The target is a GIY-YIG catalytic domain-containing protein from Frankiaceae, and the binder is an antibody Fv.

Target sequence: MADPEGAETLTEEVCRVLRAAPVPAASLVGPQALSVPGGPGLYAWWATPGVLPGVPAAAHPSMSLGLLYVGIAGTSLRQRIVRQHLAANTGSSTFRFTLASHLLAEGGLTPFRKGGKVLLPPAQLAWLRHWQVSYLHVSWVARPDPAEVEAAVIAAMEPPLNGDDNANHPYRQRLRELRAAFRLRADGGGAIGTTP

Starting Fv: VH: EVQLVQSGAEVKKPGSSVKVSCKASGGNFSDYEYSWVRQAPGQGLEWMGGYFPDGDIINYAQKFQGRVTITADESTSTAYMELSSLRSEDTAVYYCARWAYDDDYSEDPDDLIKDYWGQGTLVTVSS VL: DIQMTQSPSSLSASVGDRVTITCRASQSGPYIYNWYQQKPGKAPKLLIYDASNLQSGVPSRFSGSGSGTDFTLTISSLQPEDFATYYCQQMGPNFWTFGQGTKLEIK

Folding the sequences together gives this model.
């Protein structure tokens, strides 16, 4: 954060706005989804403590939340947050793929491969959405050129679930292991999840 | 337009097996989850198991594990439930149900999930 | 092993009454809880998805609420066509569990 008497950089401004007022994911179900802007920008996902054990989520400065993920929407924040990251199958949402990888045992998840994508069956997508609505918050900042600041914001905020976009994060190896195990399960390896 | 049509009523002896069919129309058969639910006379609903064809994923309720077999024939869009070693307590109406995920649910959350039910199949096990 | 317990098991009421049916899950978790209506000789019909979301075509006199382990179905002004059996259901990622049902009868 810049000195209150000094100029704030663009990166510092974006980080401050992303931290200012994360809203419950539950508030984005139904007509309130329209409160998310339809234009480009950046967003962050936050979790209540303890729901993802072992993930080194940086603490929010004033709310009981931990930072999980930072991303951009080149076209529409609403489409990216509400459609892709709360509803789309794991083949169309890296964030939901990553969450499912961490929740494999808790949800009894049984991913499968179709058309080169790793997917969840419908009931498990509904379960994952309900989990997200129950435990996650989201924040955003509308901007016309989010890609120009993305790398600097990720470096400053150090979200643990960003994978390749945050290559020096100490959680990266564990994240890759969980994602690989999720893909392996879909290919019939580690088939323990094929029966409840 | 969406219909689940089940096979007709059956009368069975204890120790035998029954196989109930559920023919689905509307939509791509393999995209949906199919559940089997039974209801004994004057009793509540009891989930027996479910099947998701695209993932070839089968789950059975613990109570029926070992006696129930759920299968499907994708070429005829038909789901099957077979219950073996029948007892008088297995006298019930057996329902199939289809659970569908609405593609447009982000804009109308009241219709996120749709359920469709067959008409039910009465199986009577005489003791 | 999840148990769903409904109260009451049966209820007599008059047209116009406000009726409340409760459901308790034996364990908490991020599960989806639904309400179904079943009339004699018919298959069940989903009324409420995920505690409080009314399905299309269900009259607005029906409402659902609750969280954690305690869930409620309310009919604000009972109509003749509402006499039926009502079931709560926990919908898990791999299994369903129904409550034992509440039979709602005309007084």
């Amino acid at each position: 954060m810049a000195d209150p008497e000094g100029a704030e950089t663009l990166t510092e401004e974006v980080c401050r706005v992303l931290r200012a007022a994360p809203v419950p994911a539950a508030s984005l179900v139904g007509p309130q989804a329209l409160s998310v802007p339809g234009g480009p920008g950046l967003y962050a996902w936050w979790a209540t403590p303890g729901v993802l054990p072992g993930v080194p989520a940086a603490a929010h400065p004033s709310m009981s939340l931990g930072l999980l993920y930072v991303g951009i929407a080149g076209t529409s924040l609403r489409q990216r947050i509400v459609r892709q990251h709360l509803a789309a199958n794991t083949g169309s949402s890296t964030f939901r793929f990553t969450l499912a990888s961490h929740l494999l045992a808790e949800g009894g998840l049984t991913p499968f491969r179709k058309g080169g994508k790793v997917l969840l069956p419908p009931a498990q997508l509904a379960w994952l959405r309900h989990w997200q609505v129950s435990y996650l918050h989201v924040s955003w900042v509308a901007r016309p050129d989010p890609a120009e600041v993305e790398a600097a914001v990720i470096a400053a905020m150090e979200p643990p679930l960003n994978g390749d976009d945050n290559a020096n994060h100490p959680y990266r190896q564990r994240l890759r292991e969980l994602r690989a195990a999720f893909r392996l399960r879909a290919d019939g390896g580690g088939a323990i999840g094929t029966t409840p | 337009e969406v219909q689940l049509v089940q096979s007709g009523a059956e009368v069975k002896k204890p120790g035998s097996s029954v196989k109930v069919s559920c023919k689905a129309s509307g939509g791509n058969f393999s995209d949906y989850e199919y559940s089997w639910v039974r209801q004994a006379p004057g009793q509540g609903l009891e989930w027996m198991g479910g099947y998701f064809p695209d993932g070839d994923i089968i789950n059975y309720a613990q109570k029926f594990q070992g006696r129930v077999t759920i299968t499907a024939d994708e070429s005829t869009s038909t789901a099957y439930m077979e219950l073996s070693s029948l007892r008088s307590e297995d006298t019930a109406v057996y329902y199939c149900a289809r659970w569908a995920y609405d593609d447009d649910y982000s804009e109308d959350p009241d219709d996120l999930i749709k359920d469709y039910w067959g008409q039910g199949t009465l199986v009577t096990v005489s003791s | 092993d999840i148990q769903m317990t409904q109260s009451p098991s049966s209820l007599s009421a008059s047209v116009g009454d406000r009726v409340t049916i409760t459901c308790r899950a034996s364990q908490s978790g991020p599960y989806i809880y639904n309400w179904y209506q079943q009339k004699p000789g018919k298959a069940p019909k989903l009324l409420i998805y995920d505690a409080s979301n009314l399905q299309s075509g269900v009259p607005s006199r029906f409402s659902g609420s609750g969280s954690g382990t305690d869930f409620t179905l309310t009919i604000s002004s009972l109509q003749p066509e509402d006499f039926a059996t009502y079931y709560c259901q926990q919908m898990g990622p791999n299994f369903w569990t129904f409550g034992q049902g509440t039979k709602l009868e005309i007084k």

The site centred on the target's helix from P122 to W131, flanked by F112 and K114 on a strand and by the region around R83 and A87. Antibody residues carry a VH or VL prefix and are numbered sequentially along each chain; unprefixed residues belong to the target. All structures and binding changes were predicted by computation, and none was checked by measurement. Each mutant was built on and compared with the reference, the best design up to that point.

## VH G55D

VH G55D rendered the Fv a far weaker binder in the prediction. The glycine, in CDR-H2, had only grazed F112, and with aspartate no reliable complex emerged. The loop may need glycine's backbone freedom, or lack room for a charged side chain. The starting design remained the reference.

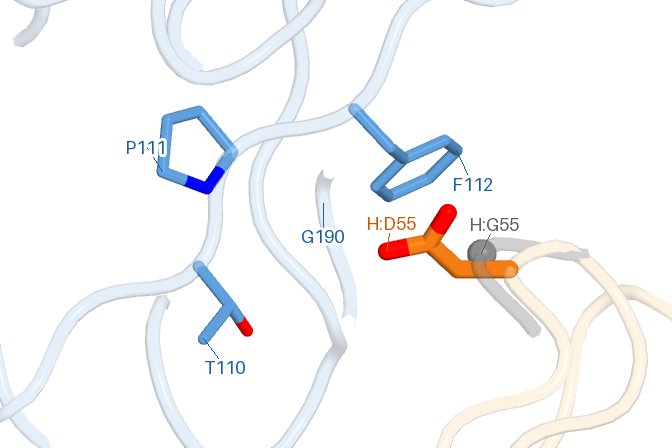
VH G55D near target T110, P111 and F112, with the old side chain gray, the new one orange and target residues blue. The close-ups each come from a single predicted structure, whose polar contacts are dashed; the description keeps to bonds found in a majority of the models.

## VH D104E

The predicted interaction was essentially unaffected by VH D104E. The CDR-H3 aspartate had scarcely reached R83, whereas the longer glutamate formed a salt bridge with it, and VH W99 gained contact with A123. An exposed ion pair may barely repay the cost of shedding water. The change was not kept.

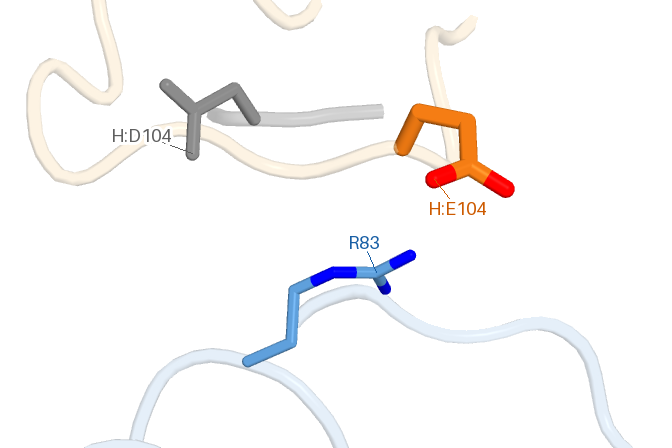
VH D104E and target R83, with the old binder laid onto the new pose.

## VH P109Y

The VH P109Y mutant was predicted to bind more avidly than the reference, and took its place. The proline had rested against V29 and G30, yet the tyrosine made no persistent target contact. Instead, VH W99 settled against P122, A123 and A126. The benefit was probably indirect, with removal of proline letting CDR-H3 fit the helix better.

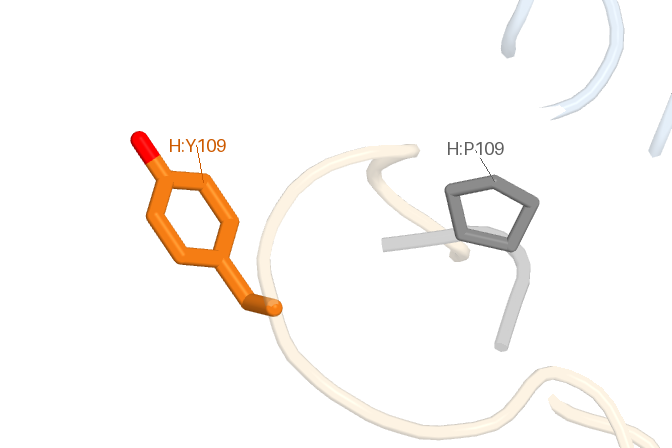
VH P109Y, with the old binder laid onto the new pose and no target residue close enough to be drawn.

## VH E107D

VH E107D left predicted affinity about level. The CDR-H3 glutamate had lain against A33 and L34, and the shorter aspartate met G30 instead. Neither formed a salt bridge, so one peripheral contact apparently substituted for another. The reference stood.

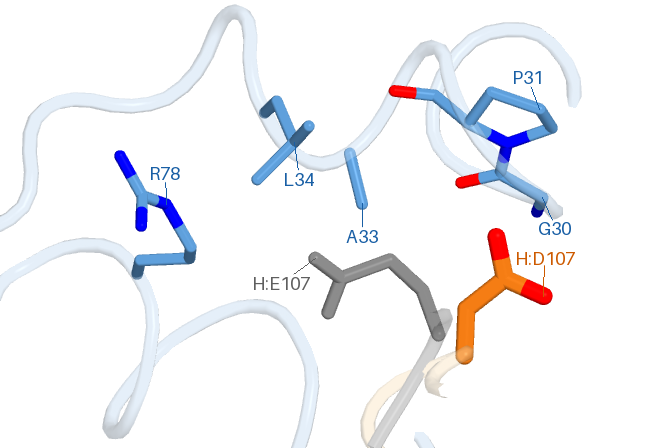
VH E107D beside target G30, A33 and L34.

## VH E107Q with VL P30E

With VH E107Q and VL P30E, the predicted grip was far looser, and the pair was discarded. No dependable pose was found. VH E107 had touched A33 and L34, while VL P30, in CDR-L1, had nestled against W127 and W131, its backbone hydrogen-bonded to W127. A carboxylate would plausibly suit that aromatic patch poorly, but the two changes were not separated.

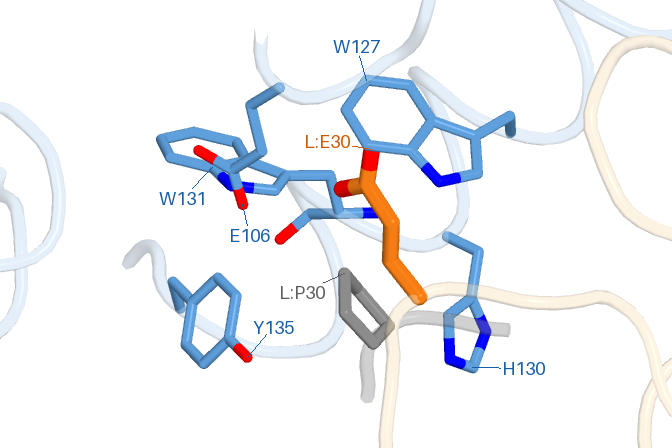
VL P30E near target W127, W131 and Y135, with the mutant laid onto the earlier design's pose.

## VH F52N with VL D50S

VH F52N with VL D50S made the Fv far less potent in modelled binding. The phenylalanine had covered F112, P121 and P122, and the CDR-L2 aspartate had hydrogen-bonded to H130. The mutant could not be placed with confidence and was dropped. Losing either the hydrophobic cover or the polar anchor could account for this.

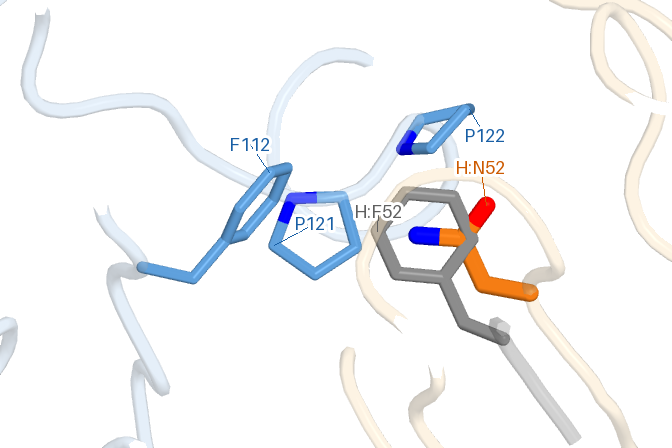
VH F52N beside target F112, P121 and P122.

## VH W99V with VL P30V

The predicted interaction suffered badly with VH W99V and VL P30V, and neither was retained. VH V99 gave up the tryptophan's contacts with P122, A123 and A126. VL V30 kept the backbone hydrogen bond to W127 but lay against H130, W131 and Y135. The Fv shifted, separating VH D54 from F112 and VH Y101 from A87. Valine may be too small to reach the helix from VH 99, although the VL change could also have contributed.

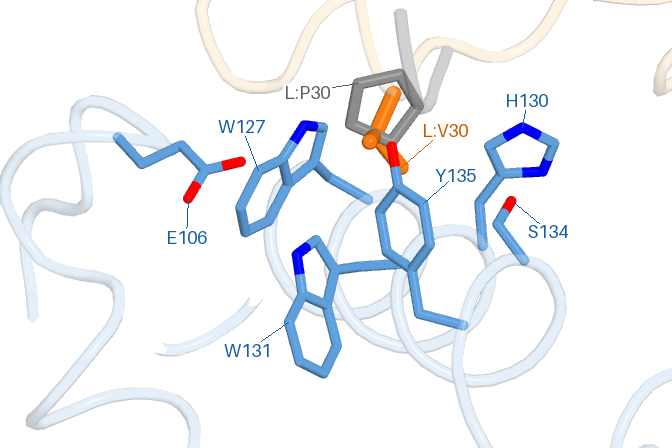
VL P30V among target W127, H130, W131 and Y135.

## VH D54L with VH E107A

The mutant carrying VH D54L and VH E107A was expected to bind more avidly, and became the reference. VH L54 kept the aspartate's contact with F112 and K114 without its salt bridge, and the bridge from VH D31 to K114 also disappeared. VH A107 gave up close contact with A33 and L34, only brushing G30, A33 and V82. Removing acids from largely nonpolar surroundings may have helped, though neither change can be credited alone.

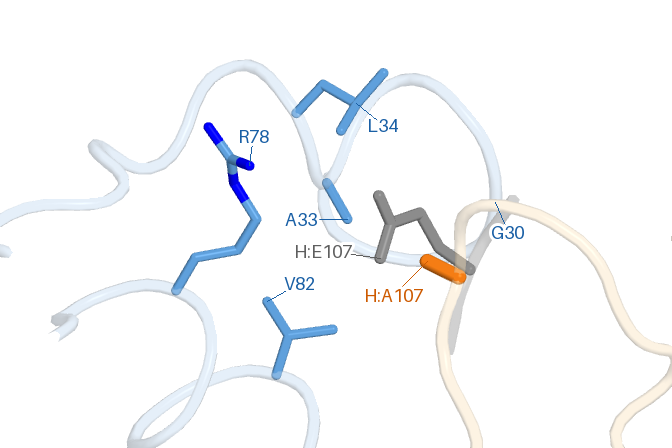
VH E107A near target G30, A33, L34 and V82.

## VH Y101K

VH Y101K brought a large loss of predicted affinity and was rejected. This CDR-H3 tyrosine had fitted among A87, P122, L125 and A126, hydrogen-bonding to R96 and the A87 backbone. Lysine held none of these contacts. The pose moved, breaking the salt bridge that VH D104 by then made with R83, as well as the hydrogen bond from VL P30 to W127. A flexible cation was probably a poor substitute for a ring in a nonpolar niche bordered by arginines.

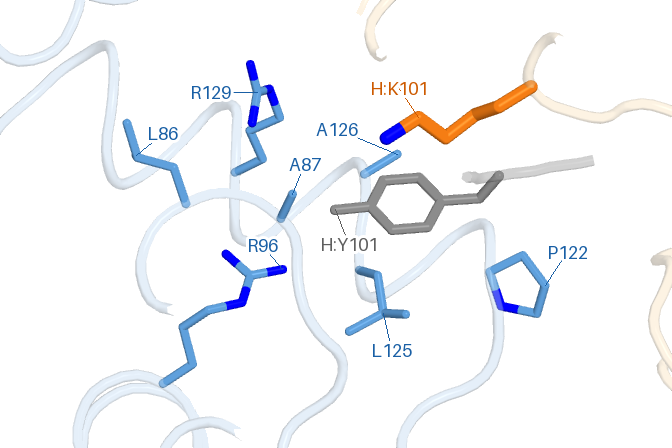
VH Y101K among target A87, R96, P122, L125 and A126.

## VH W99F with VH D103Y

With VH W99F and VH D103Y, the modelled grip was looser than before, so the reference stayed. VH F99 lost steady contact with the helix. VH Y103 left the aspartate's place at A88 for P122 and L125, hydrogen-bonding to the P122 backbone. As the pose shifted, VH Y101 lost A87 and L125 and moved onto A123. The new tyrosine may have competed for its niche.

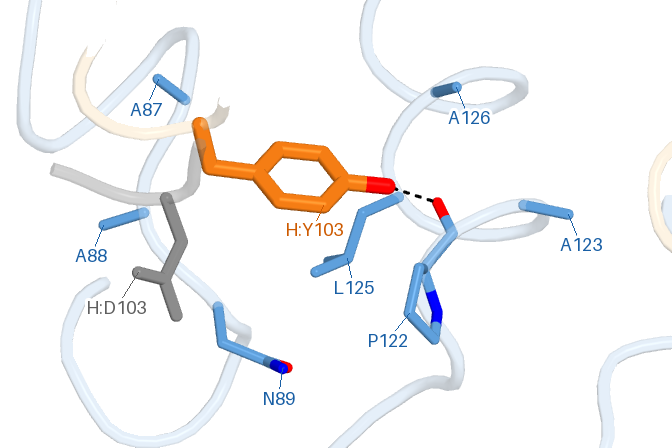
VH D103Y near target A88, P122 and L125.

## VH W99F with VL W96R

VH W99F with VL W96R rendered the Fv more potent in predicted binding, and both were carried forward. This time VH F99 held P122 and A123, giving up only A126. In CDR-L3, VL R96 just reached A123, where the tryptophan had made no lasting contact. The contacts do not explain the gain. They suggest that phenylalanine can serve at VH 99, depending on the accompanying change.

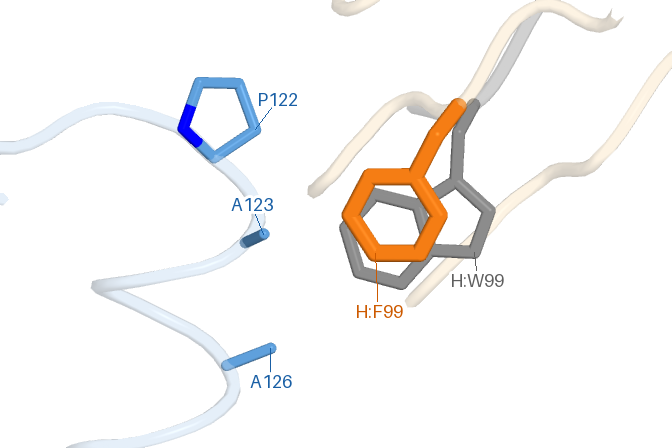
VH W99F beside target P122, A123 and A126.

## VL M91L with VL F95T

The computed interaction was about unchanged by VL M91L and VL F95T, which were not adopted. VL 91 traded a glancing contact with A126 for one with A123, and neither residue at VL 95 engaged the target steadily. These CDR-L3 side chains appeared to contribute little directly.

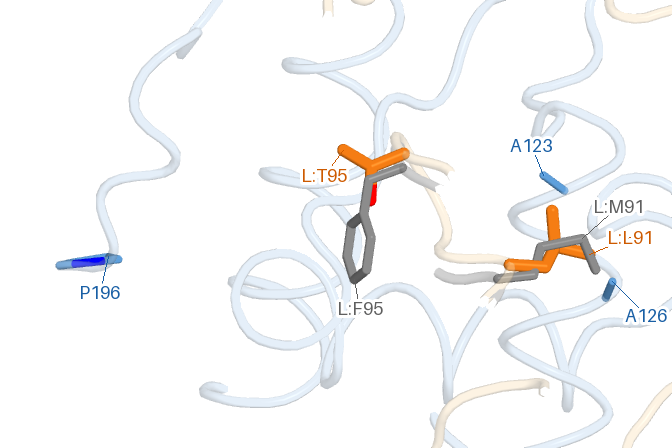
VL M91L and VL F95T with target A123 and A126.

## VH Y105L with VL G92S

The VH Y105L and VL G92S mutant was predicted to bind about as well as the reference, which was retained. The tyrosine had skimmed R83, A87 and R129, while leucine leaned on R83 and hydrogen-bonded to it through its backbone. VL S92, like the glycine, hardly met A123. VL P93 gained L109, but VH D103 lost A88 and VH D104 lost its R83 salt bridge, so gains and losses may have cancelled.

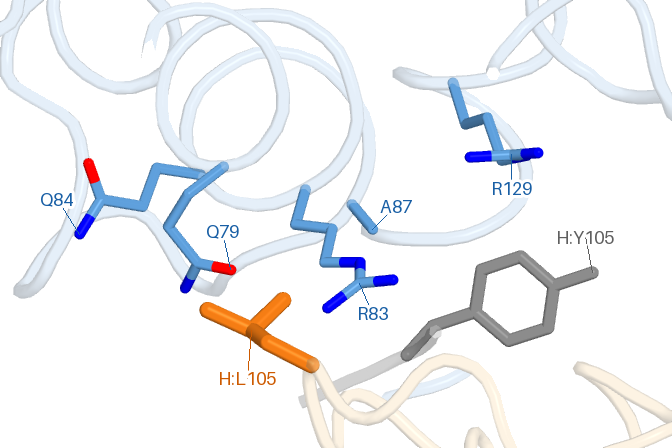
VH Y105L near target R83, A87 and R129.

## VH L54G

VH L54G gave roughly equal predicted affinity and was not kept. Glycine lost the leucine's contact with K114 and only grazed F112, and VH I57 left P121, but VH D31 recovered its salt bridge with K114. Either that bridge compensated or the leucine's packing mattered little.

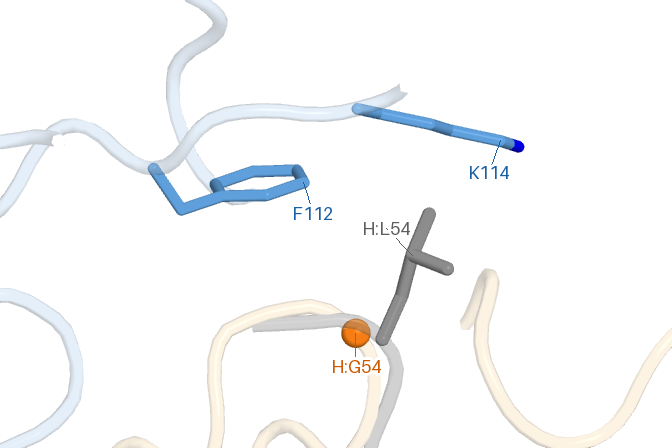
VH L54G beside target F112 and K114.

## What the target wants

The best design combined VH D54L, W99F, E107A and P109Y with VL W96R. It had a confidently modelled interface and was predicted to bind far better than the start.

Final Fv: VH: EVQLVQSGAEVKKPGSSVKVSCKASGGNFSDYEYSWVRQAPGQGLEWMGGYFPLGDIINYAQKFQGRVTITADESTSTAYMELSSLRSEDTAVYYCARFAYDDDYSADYDDLIKDYWGQGTLVTVSS VL: DIQMTQSPSSLSASVGDRVTITCRASQSGPYIYNWYQQKPGKAPKLLIYDASNLQSGVPSRFSGSGSGTDFTLTISSLQPEDFATYYCQQMGPNFRTFGQGTKLEIK

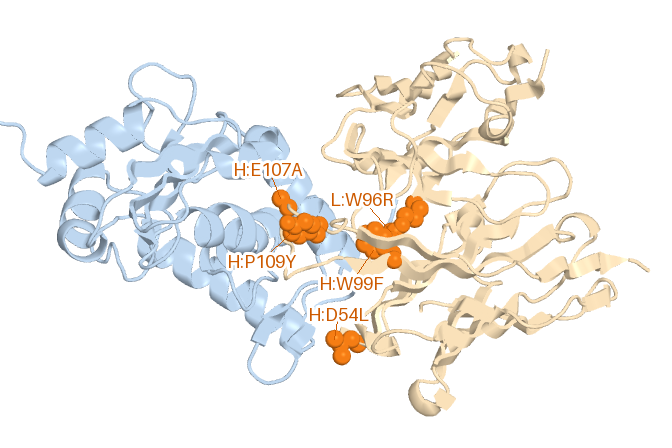
The final complex, with the target pale blue, the binder pale orange and side chains that differ from the start as orange spheres.

The predictions favor aromatic side chains around the target's helix. The clearest case was VH Y101, which combined ring packing with hydrogen bonds to A87 and R96. Evidence from paired changes also supports an aromatic at VH 99 over P122 and A123, phenylalanine at VH 52 over F112 and P121, proline at VL 30 against W127 and W131, and aspartate at VL 50 facing H130.

The rim was more forgiving. The models favor tyrosine over proline at VH 109 and need no acid at VH 54 or VH 107, while adding a salt bridge to R83 or K114 brought no net gain. They argue against aspartate in place of VH G55 and lysine at VH 101 and, less certainly, against charge at VL 30, a small side chain at VH 99 or a bulky ring at VH 103.